# Designing a minibinder against a Xylariales protein

The target is a putative ethyl tert-butyl ether degradation protein from Xylariales.

Target sequence: MSATPRTTISISYPQGTKFDMDYYLTKHMPLARAKWAQYGLKGCKVVQYGGADGAPYSVQSLLDFDSAEGWTRAVASPEAQDVMADVANFADKRPSMWVGGTVKEESC

Starting binder: QITVDASQDDDGNWVVFVTLPEERIPALGLDEEDADELDEPPREVEQLARAVAEALVPDVEEVGWFPFRDGGRIVFLLFVRPR

Predicted starting complex, target first:
Amino acid sequence: MSATPRTTISISYPQGTKFDMDYYLTKHMPLARAKWAQYGLKGCKVVQYGGADGAPYSVQSLLDFDSAEGWTRAVASPEAQDVMADVANFADKRPSMWVGGTVKEESC
Amino acid sequence: QITVDASQDDDGNWVVFVTLPEERIPALGLDEEDADELDEPPREVEQLARAVAEALVPDVEEVGWFPFRDGGRIVFLLFVRPR
Repeated sequence: MSATPRTTISISYPQGTKFDMDYYLTKHMPLARAKWAQYGLKGCKVVQYGGADGAPYSVQSLLDFDSAEGWTRAVASPEAQDVMADVANFADKRPSMWVGGTVKEESC
Repeated sequence: QITVDASQDDDGNWVVFVTLPEERIPALGLDEEDADELDEPPREVEQLARAVAEALVPDVEEVGWFPFRDGGRIVFLLFVRPR
């Protein structure tokens, strides 16, 4: 049952980024979901941090993919340029993006 | 150490993946943290991606790019299309 590990993509926007959260939640995230569900995107979580805590980023999204292969196909897909080009519509800085293996995910 | 892969879509556009170990980022003249925040891809990365793209499709135009990190490596995606 553990032959293909789940994959989490962290997308983190630096502190100080001018960030349009309404556009992100209502336009960008639905765009990404519509384009990448076919490649195993199963969900996302969007987190906003306070600046007073010293966190290096102000907004972070965690994308849940079935596998690393799914992520690779998503970014190689015809629509990836459209998803990445849309970033300029809500953020004035590029995010830092990291691929991680999901060790555990539980619902309580 | 450095690998280059390419994938083509149905419209003839290419995505070129240039992958290198994070430890090689200083050899490009950059701080490791700066590699994510560049306005342009590193010169060596762009040169490699363009060389591969031009071998596949003559007269190409780079229309976008972004990096991501994976397992101690940094991957640069460059989107390339025929002019």

Every structure and binding outcome here is a prediction drawn from a modelled interface, not a measurement.

## 1. D36L + F66Y + R69Y

With D36L + F66Y + R69Y, the modelled interaction gets weaker, and the starting design remains the incumbent. The variant has no reliable placement, so we reason from the old contacts. Binder loop residue D36 hydrogen-bonds to target S96, which a leucine side chain cannot do. In the binder's third strand, F66 packs against target V75, M84 and M97, while R69 pairs its backbone with M97 and V99 and rests on W98. Any of the substitutions could be responsible.

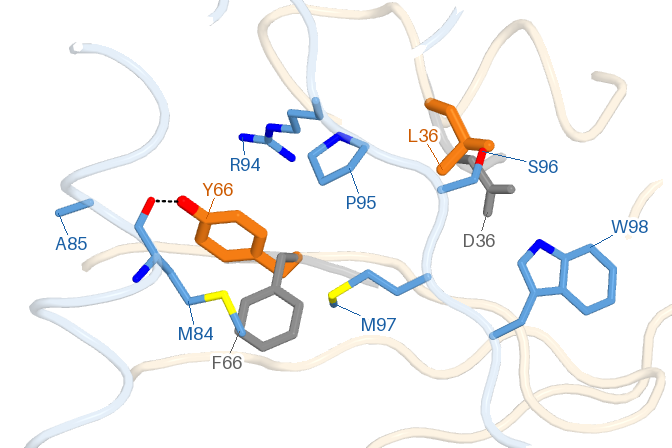
F66Y and D36L near target M84, R94, S96 and M97, with old side chains gray, new ones orange and target residues blue. Throughout, dashed lines are the polar contacts of just the one model drawn; the discussion ignores those that don't recur across predictions.

## 2. V63L + F68Y + D70A

V63L + F68Y + D70A leaves the modelled interaction about the same, so we keep the incumbent. All three sit in the third strand. L63 keeps its backbone hydrogen bond to target Q81 and adds packing there. Y68 touches target W71, M97 and V99, as phenylalanine did, and A70 still meets V99. Binder D36 also settles against target S96, but the extra contact brings no clear gain.

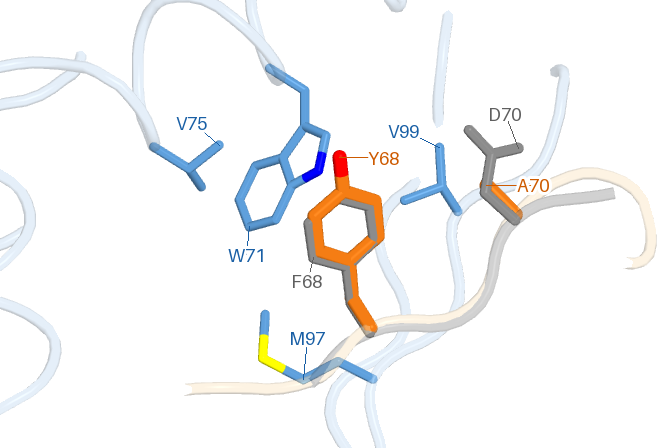
F68Y and D70A beside target W71, V75, M97 and V99.

## 3. V15F + D36I + D70Q + G71W

V15F + D36I + D70Q + G71W weakens the modelled interaction and is dropped. No convincing complex emerges. Phenylalanine may crowd target A76, where valine packs from the second strand, and isoleucine cannot supply D36's hydrogen bond to target S96. Position 70 borders target V99, while binder G71 has no steady contact, though its loop may need glycine's flexibility.

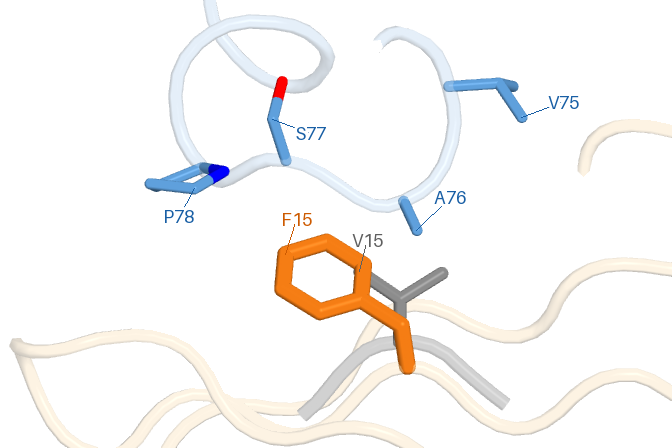
V15F next to target V75, A76 and P78.

## 4. V57A + F68Y + D70A

Under V57A + F68Y + D70A, the modelled interaction gets stronger, giving us a new incumbent. Y68 and A70 keep the target partners their predecessors had, and loop position 57 makes no lasting contact before or after. Step 2 shares two of these substitutions, so the difference lies in adding V57A, omitting V63L, or both. The contacts do not explain the gain.

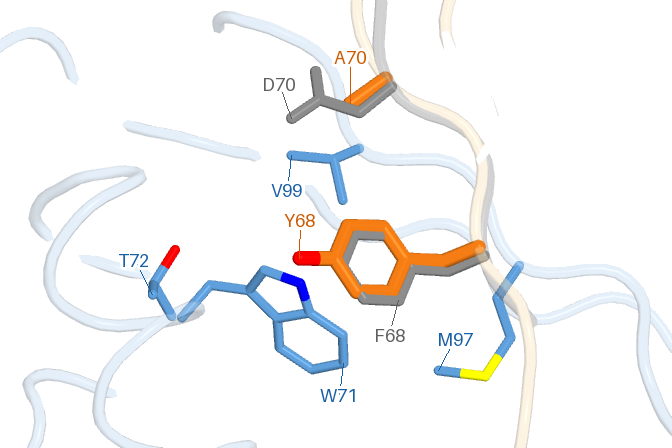
F68Y and D70A with target W71, T72, M97 and V99.

## 5. P67L

P67L strengthens the modelled interaction, and we carry it forward. Proline only grazes target R94 and M97, and leucine just brushes M97, while binder D36 gains packing against target S96. The benefit is probably indirect. Proline lacks a backbone NH and fits strands poorly, so replacing it may help the third strand present its neighbouring side chains.

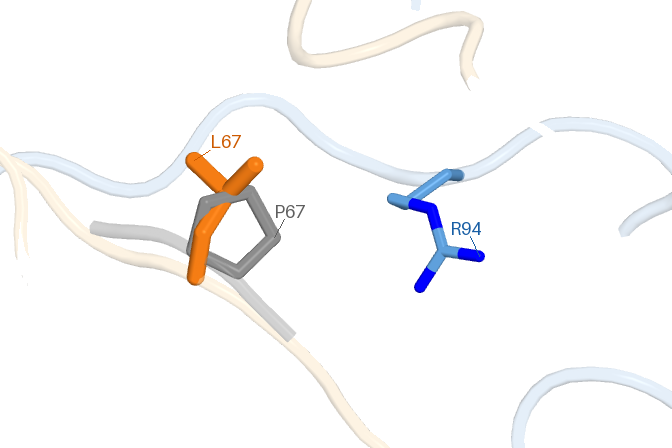
P67L near target R94.

## 6. L67I + A70L + L77K

The combination L67I + A70L + L77K makes the modelled interaction much weaker, and the incumbent stays. The binding geometry becomes uncertain. Isoleucine branches close to the backbone at a position that hardly meets target M97, and leucine needs more room than alanine beside target V99. In the fourth strand, lysine brings charge to where L77 packs on target V75. That mismatch is plausible, but this step cannot isolate it.

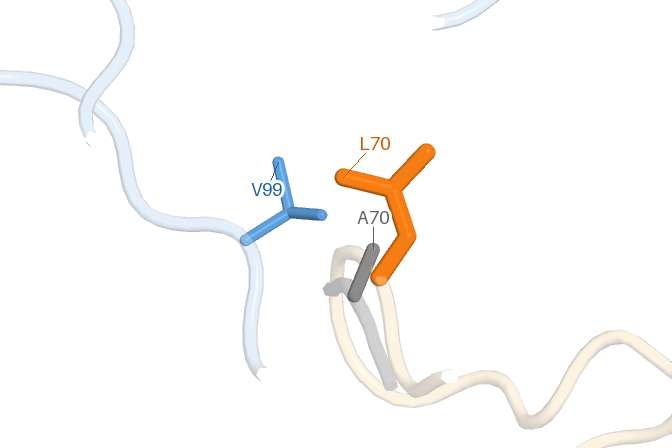
A70L beside target V99, with the variant laid onto the earlier design's pose.

## 7. S7T + F17L + L56H + F66H

With S7T + F17L + L56H + F66H, the modelled interaction grows stronger, and this becomes the incumbent. In the first strand, serine's glancing touch on target A76 becomes a threonine hydrogen bond to its backbone. L17, in the second strand, keeps A76 but releases V75. H66 retains only target M84, and helix position 56 still has no steady contact.

Elsewhere, binder Y68 picks up target V75 and binder F79 picks up M84, while binder V63 loses its hydrogen bond to Q81. Smaller side chains may let their neighbours settle closer, though no single substitution can take the credit.

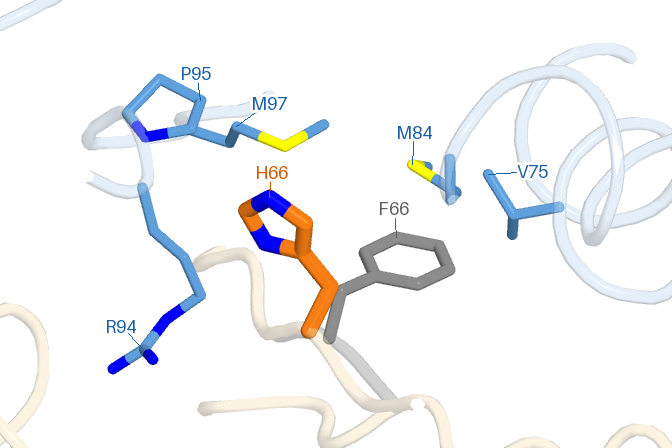
F66H among target V75, M84, R94 and M97.

## 8. L77R

L77R alone leaves the modelled interaction far weaker, so leucine stays. Its packing against target V75 gives way to a complex that cannot be placed with confidence. A long, charged side chain probably suits this nonpolar patch of helix poorly, which also fits the lysine in step 6.

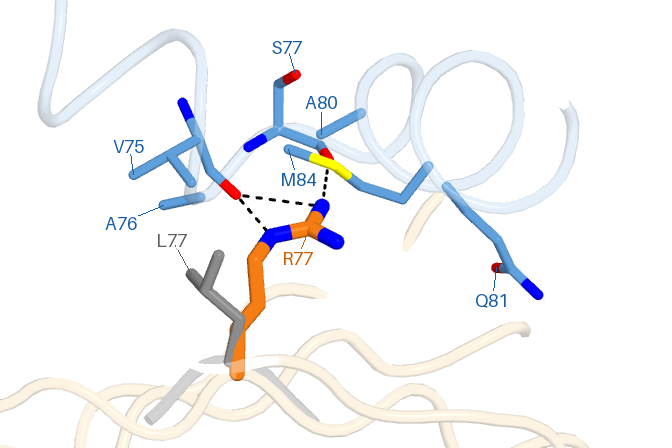
L77R facing target V75, A80, Q81 and M84.

## 9. L17E + E32D + Y68L

L17E + E32D + Y68L sharply weakens the modelled interaction, and we discard it. No dependable arrangement is found. Glutamate brings charge to the contact with target A76, and leucine removes the ring that spans target W71, V75, M97 and V99. Either could be costly. Loop position 32, with no steady target contact, is a less obvious suspect.

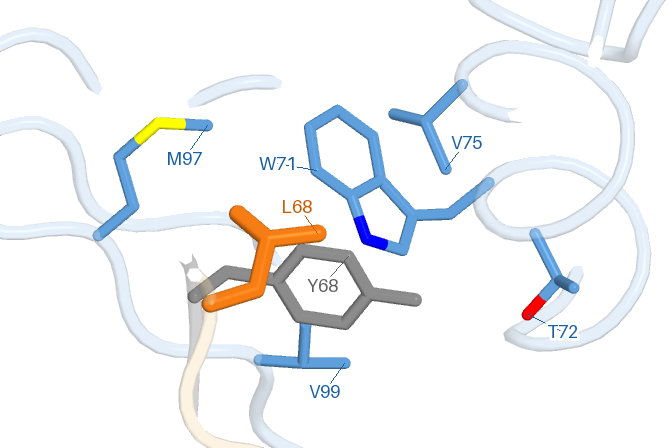
Y68L among target W71, V75, M97 and V99, overlaid on the earlier design's pose.

## 10. L77N

After L77N, the modelled interaction is essentially unchanged, and the incumbent keeps its leucine. Asparagine still packs on target V75 and adds a hydrogen bond to its backbone. That bond may offset the cost of burying an amide. So polarity can be tolerated here, at least in a compact, neutral side chain.

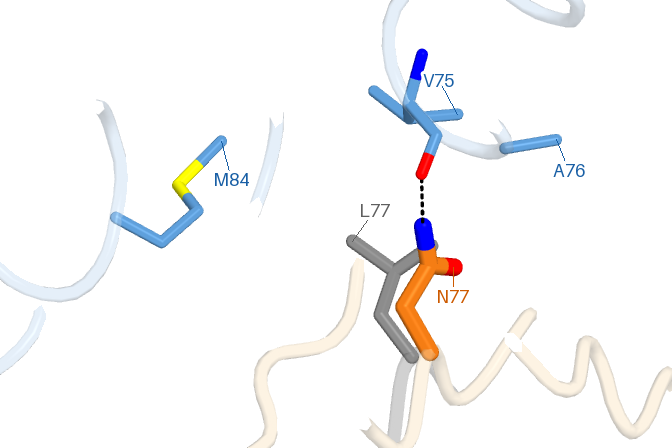
L77N with target V75, A76 and M84.

## 11. L17R + W65R + Y68M

The modelled interaction gets much weaker with L17R + W65R + Y68M, which we set aside. The binder's position is unresolved. One arginine replaces the leucine against target A76, and another replaces the third-strand tryptophan against target R94, potentially bringing like charges together. Methionine also trades the flat ring at 68 for a flexible chain. We cannot separate these effects.

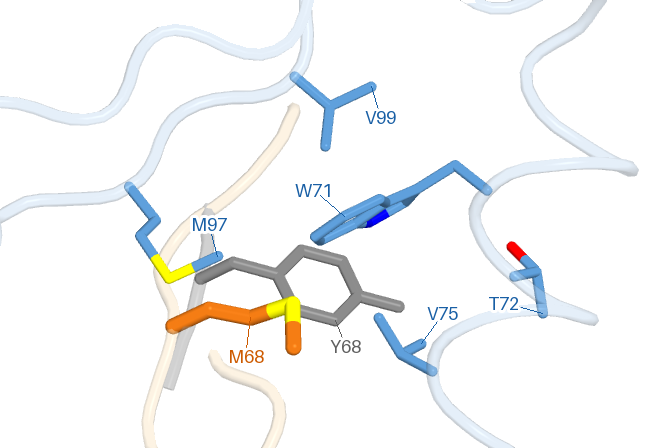
Y68M near target W71, V75, M97 and V99, superimposed on the earlier design's pose.

## 12. W65K

W65K by itself makes the modelled interaction far weaker, and the incumbent stands. Again there is no trustworthy pose. Tryptophan offers target R94, a loop residue, a broad aromatic face of the kind arginine often lies against. Lysine removes that face and adds positive charge. Lost packing, repulsion or both could explain this step and contribute to the previous one.

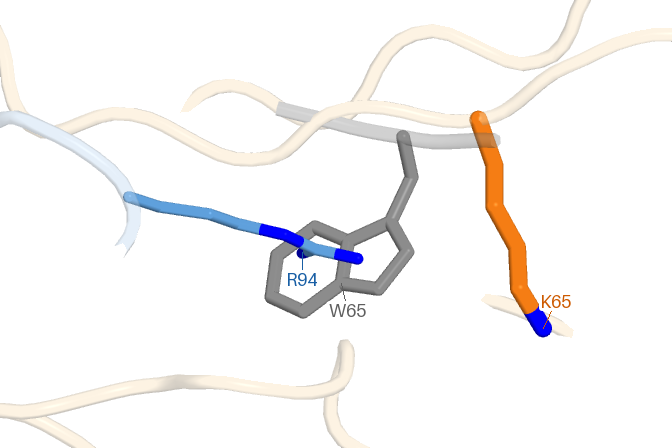
W65K beside target R94.

## 13. V15S + L67M + R69I + F79M

V15S + L67M + R69I + F79M greatly weakens the modelled interaction and is not kept. Without a credible complex, we can only weigh the possibilities. Serine offers target A76 less nonpolar surface. M79 gives up the fourth-strand ring lying on target A80, Q81 and M84. I69 could preserve backbone pairing but changes the side chain against target W98, while position 67 had little direct contact to lose.

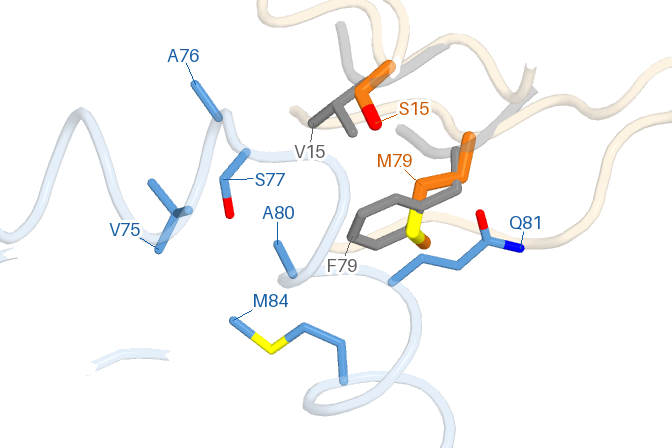
F79M and V15S near target A76, A80, Q81 and M84, placed on the earlier design's pose.

## 14. Y68V

With Y68V, the modelled interaction becomes much weaker, so tyrosine stays. Valine still touches target W71 and M97 but loses V75 and V99, and new packing between binder T7 and target P78 does not compensate. This site seems to need a broad ring bridging the target's helix and strand. That fits phenylalanine and tyrosine being tolerated, and the setbacks involving leucine and methionine.

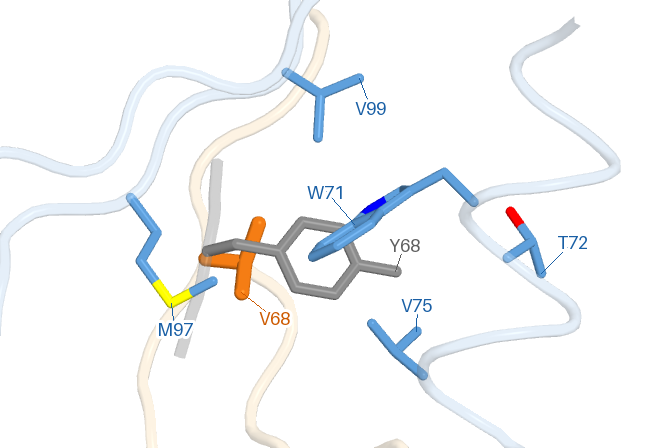
Y68V facing target W71, V75, M97 and V99.

## 15. L17E + R69K + L77W

L17E + R69K + L77W produces a far weaker modelled interaction, and we retain the incumbent. How this variant would dock is unclear. Glutamate again puts charge by target A76, lysine removes the flat end of the arginine that rests on target W98, and tryptophan may be too bulky beside target V75. Every charged substitution at 17 accompanies a large loss, but none is tested alone.

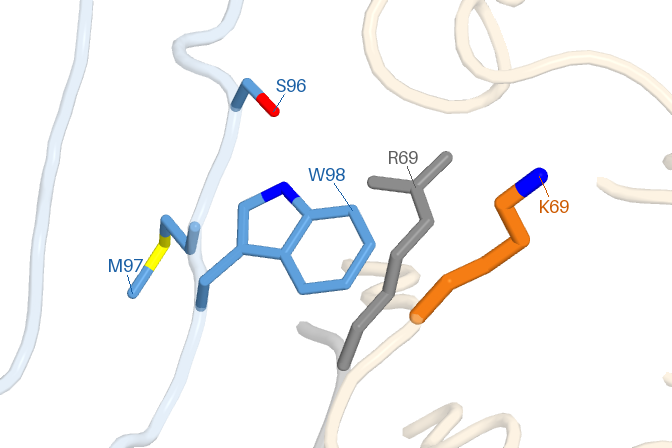
R69K along target S96, M97 and W98, shown on the earlier design's pose.

## 16. L77I

L77I makes the modelled interaction stronger and becomes the incumbent. Isoleucine keeps leucine's contact with target V75 and also reaches M84. Size and charge are unchanged, so shape is the likely reason: branching near the backbone suits a strand and may fit this patch more closely.

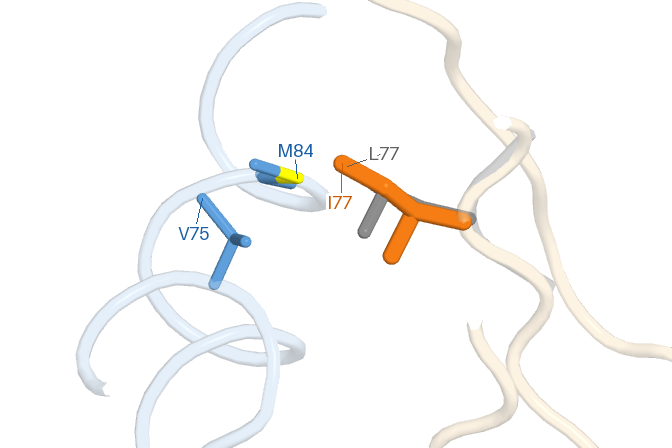
L77I against target V75 and M84.

## What this target wants

The design from step 16 is the best overall, with a confidently modelled interface and a predicted interaction far stronger than at the start.

Final binder: QITVDATQDDDGNWVVLVTLPEERIPALGLDEEDADELDEPPREVEQLARAVAEAHAPDVEEVGWHLYRAGGRIVFILFVRPR

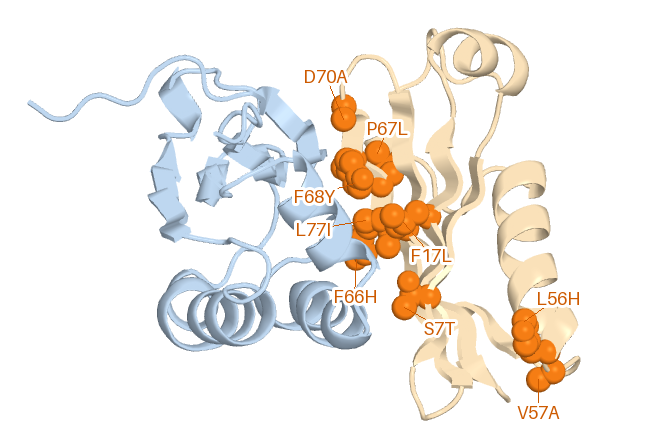
The final complex, with the target pale blue, the binder pale orange and side chains that differ from the start as orange spheres.

The predictions favor a binder that pairs with the target's strand while covering the neighbouring helical surface. Binder R69 supplies backbone pairing with target M97 and V99, packs on W98 and hydrogen-bonds to S96. Binder D36 also bonds to S96, and both it and binder L38 make backbone hydrogen bonds with target R94.

The clearest side-chain preferences are an aromatic ring at binder 68 against target W71, M97 and V99, tryptophan at 65 against R94, and a compact residue at 77, preferably isoleucine, against V75 and M84. Leucine is favored over proline at 67.

Other choices are supported only in combination. Nonpolar binder V15 and L17 cover target A76, small A70 meets V99, and aromatic F79 lies across A80, Q81 and M84. Polar binder T7 and H66 hydrogen-bond to the target backbone at A76 and M84, respectively.

The predictions argue against positive charge at binder 65 or 77, against a small side chain at 68 and, more tentatively, against charge at 17.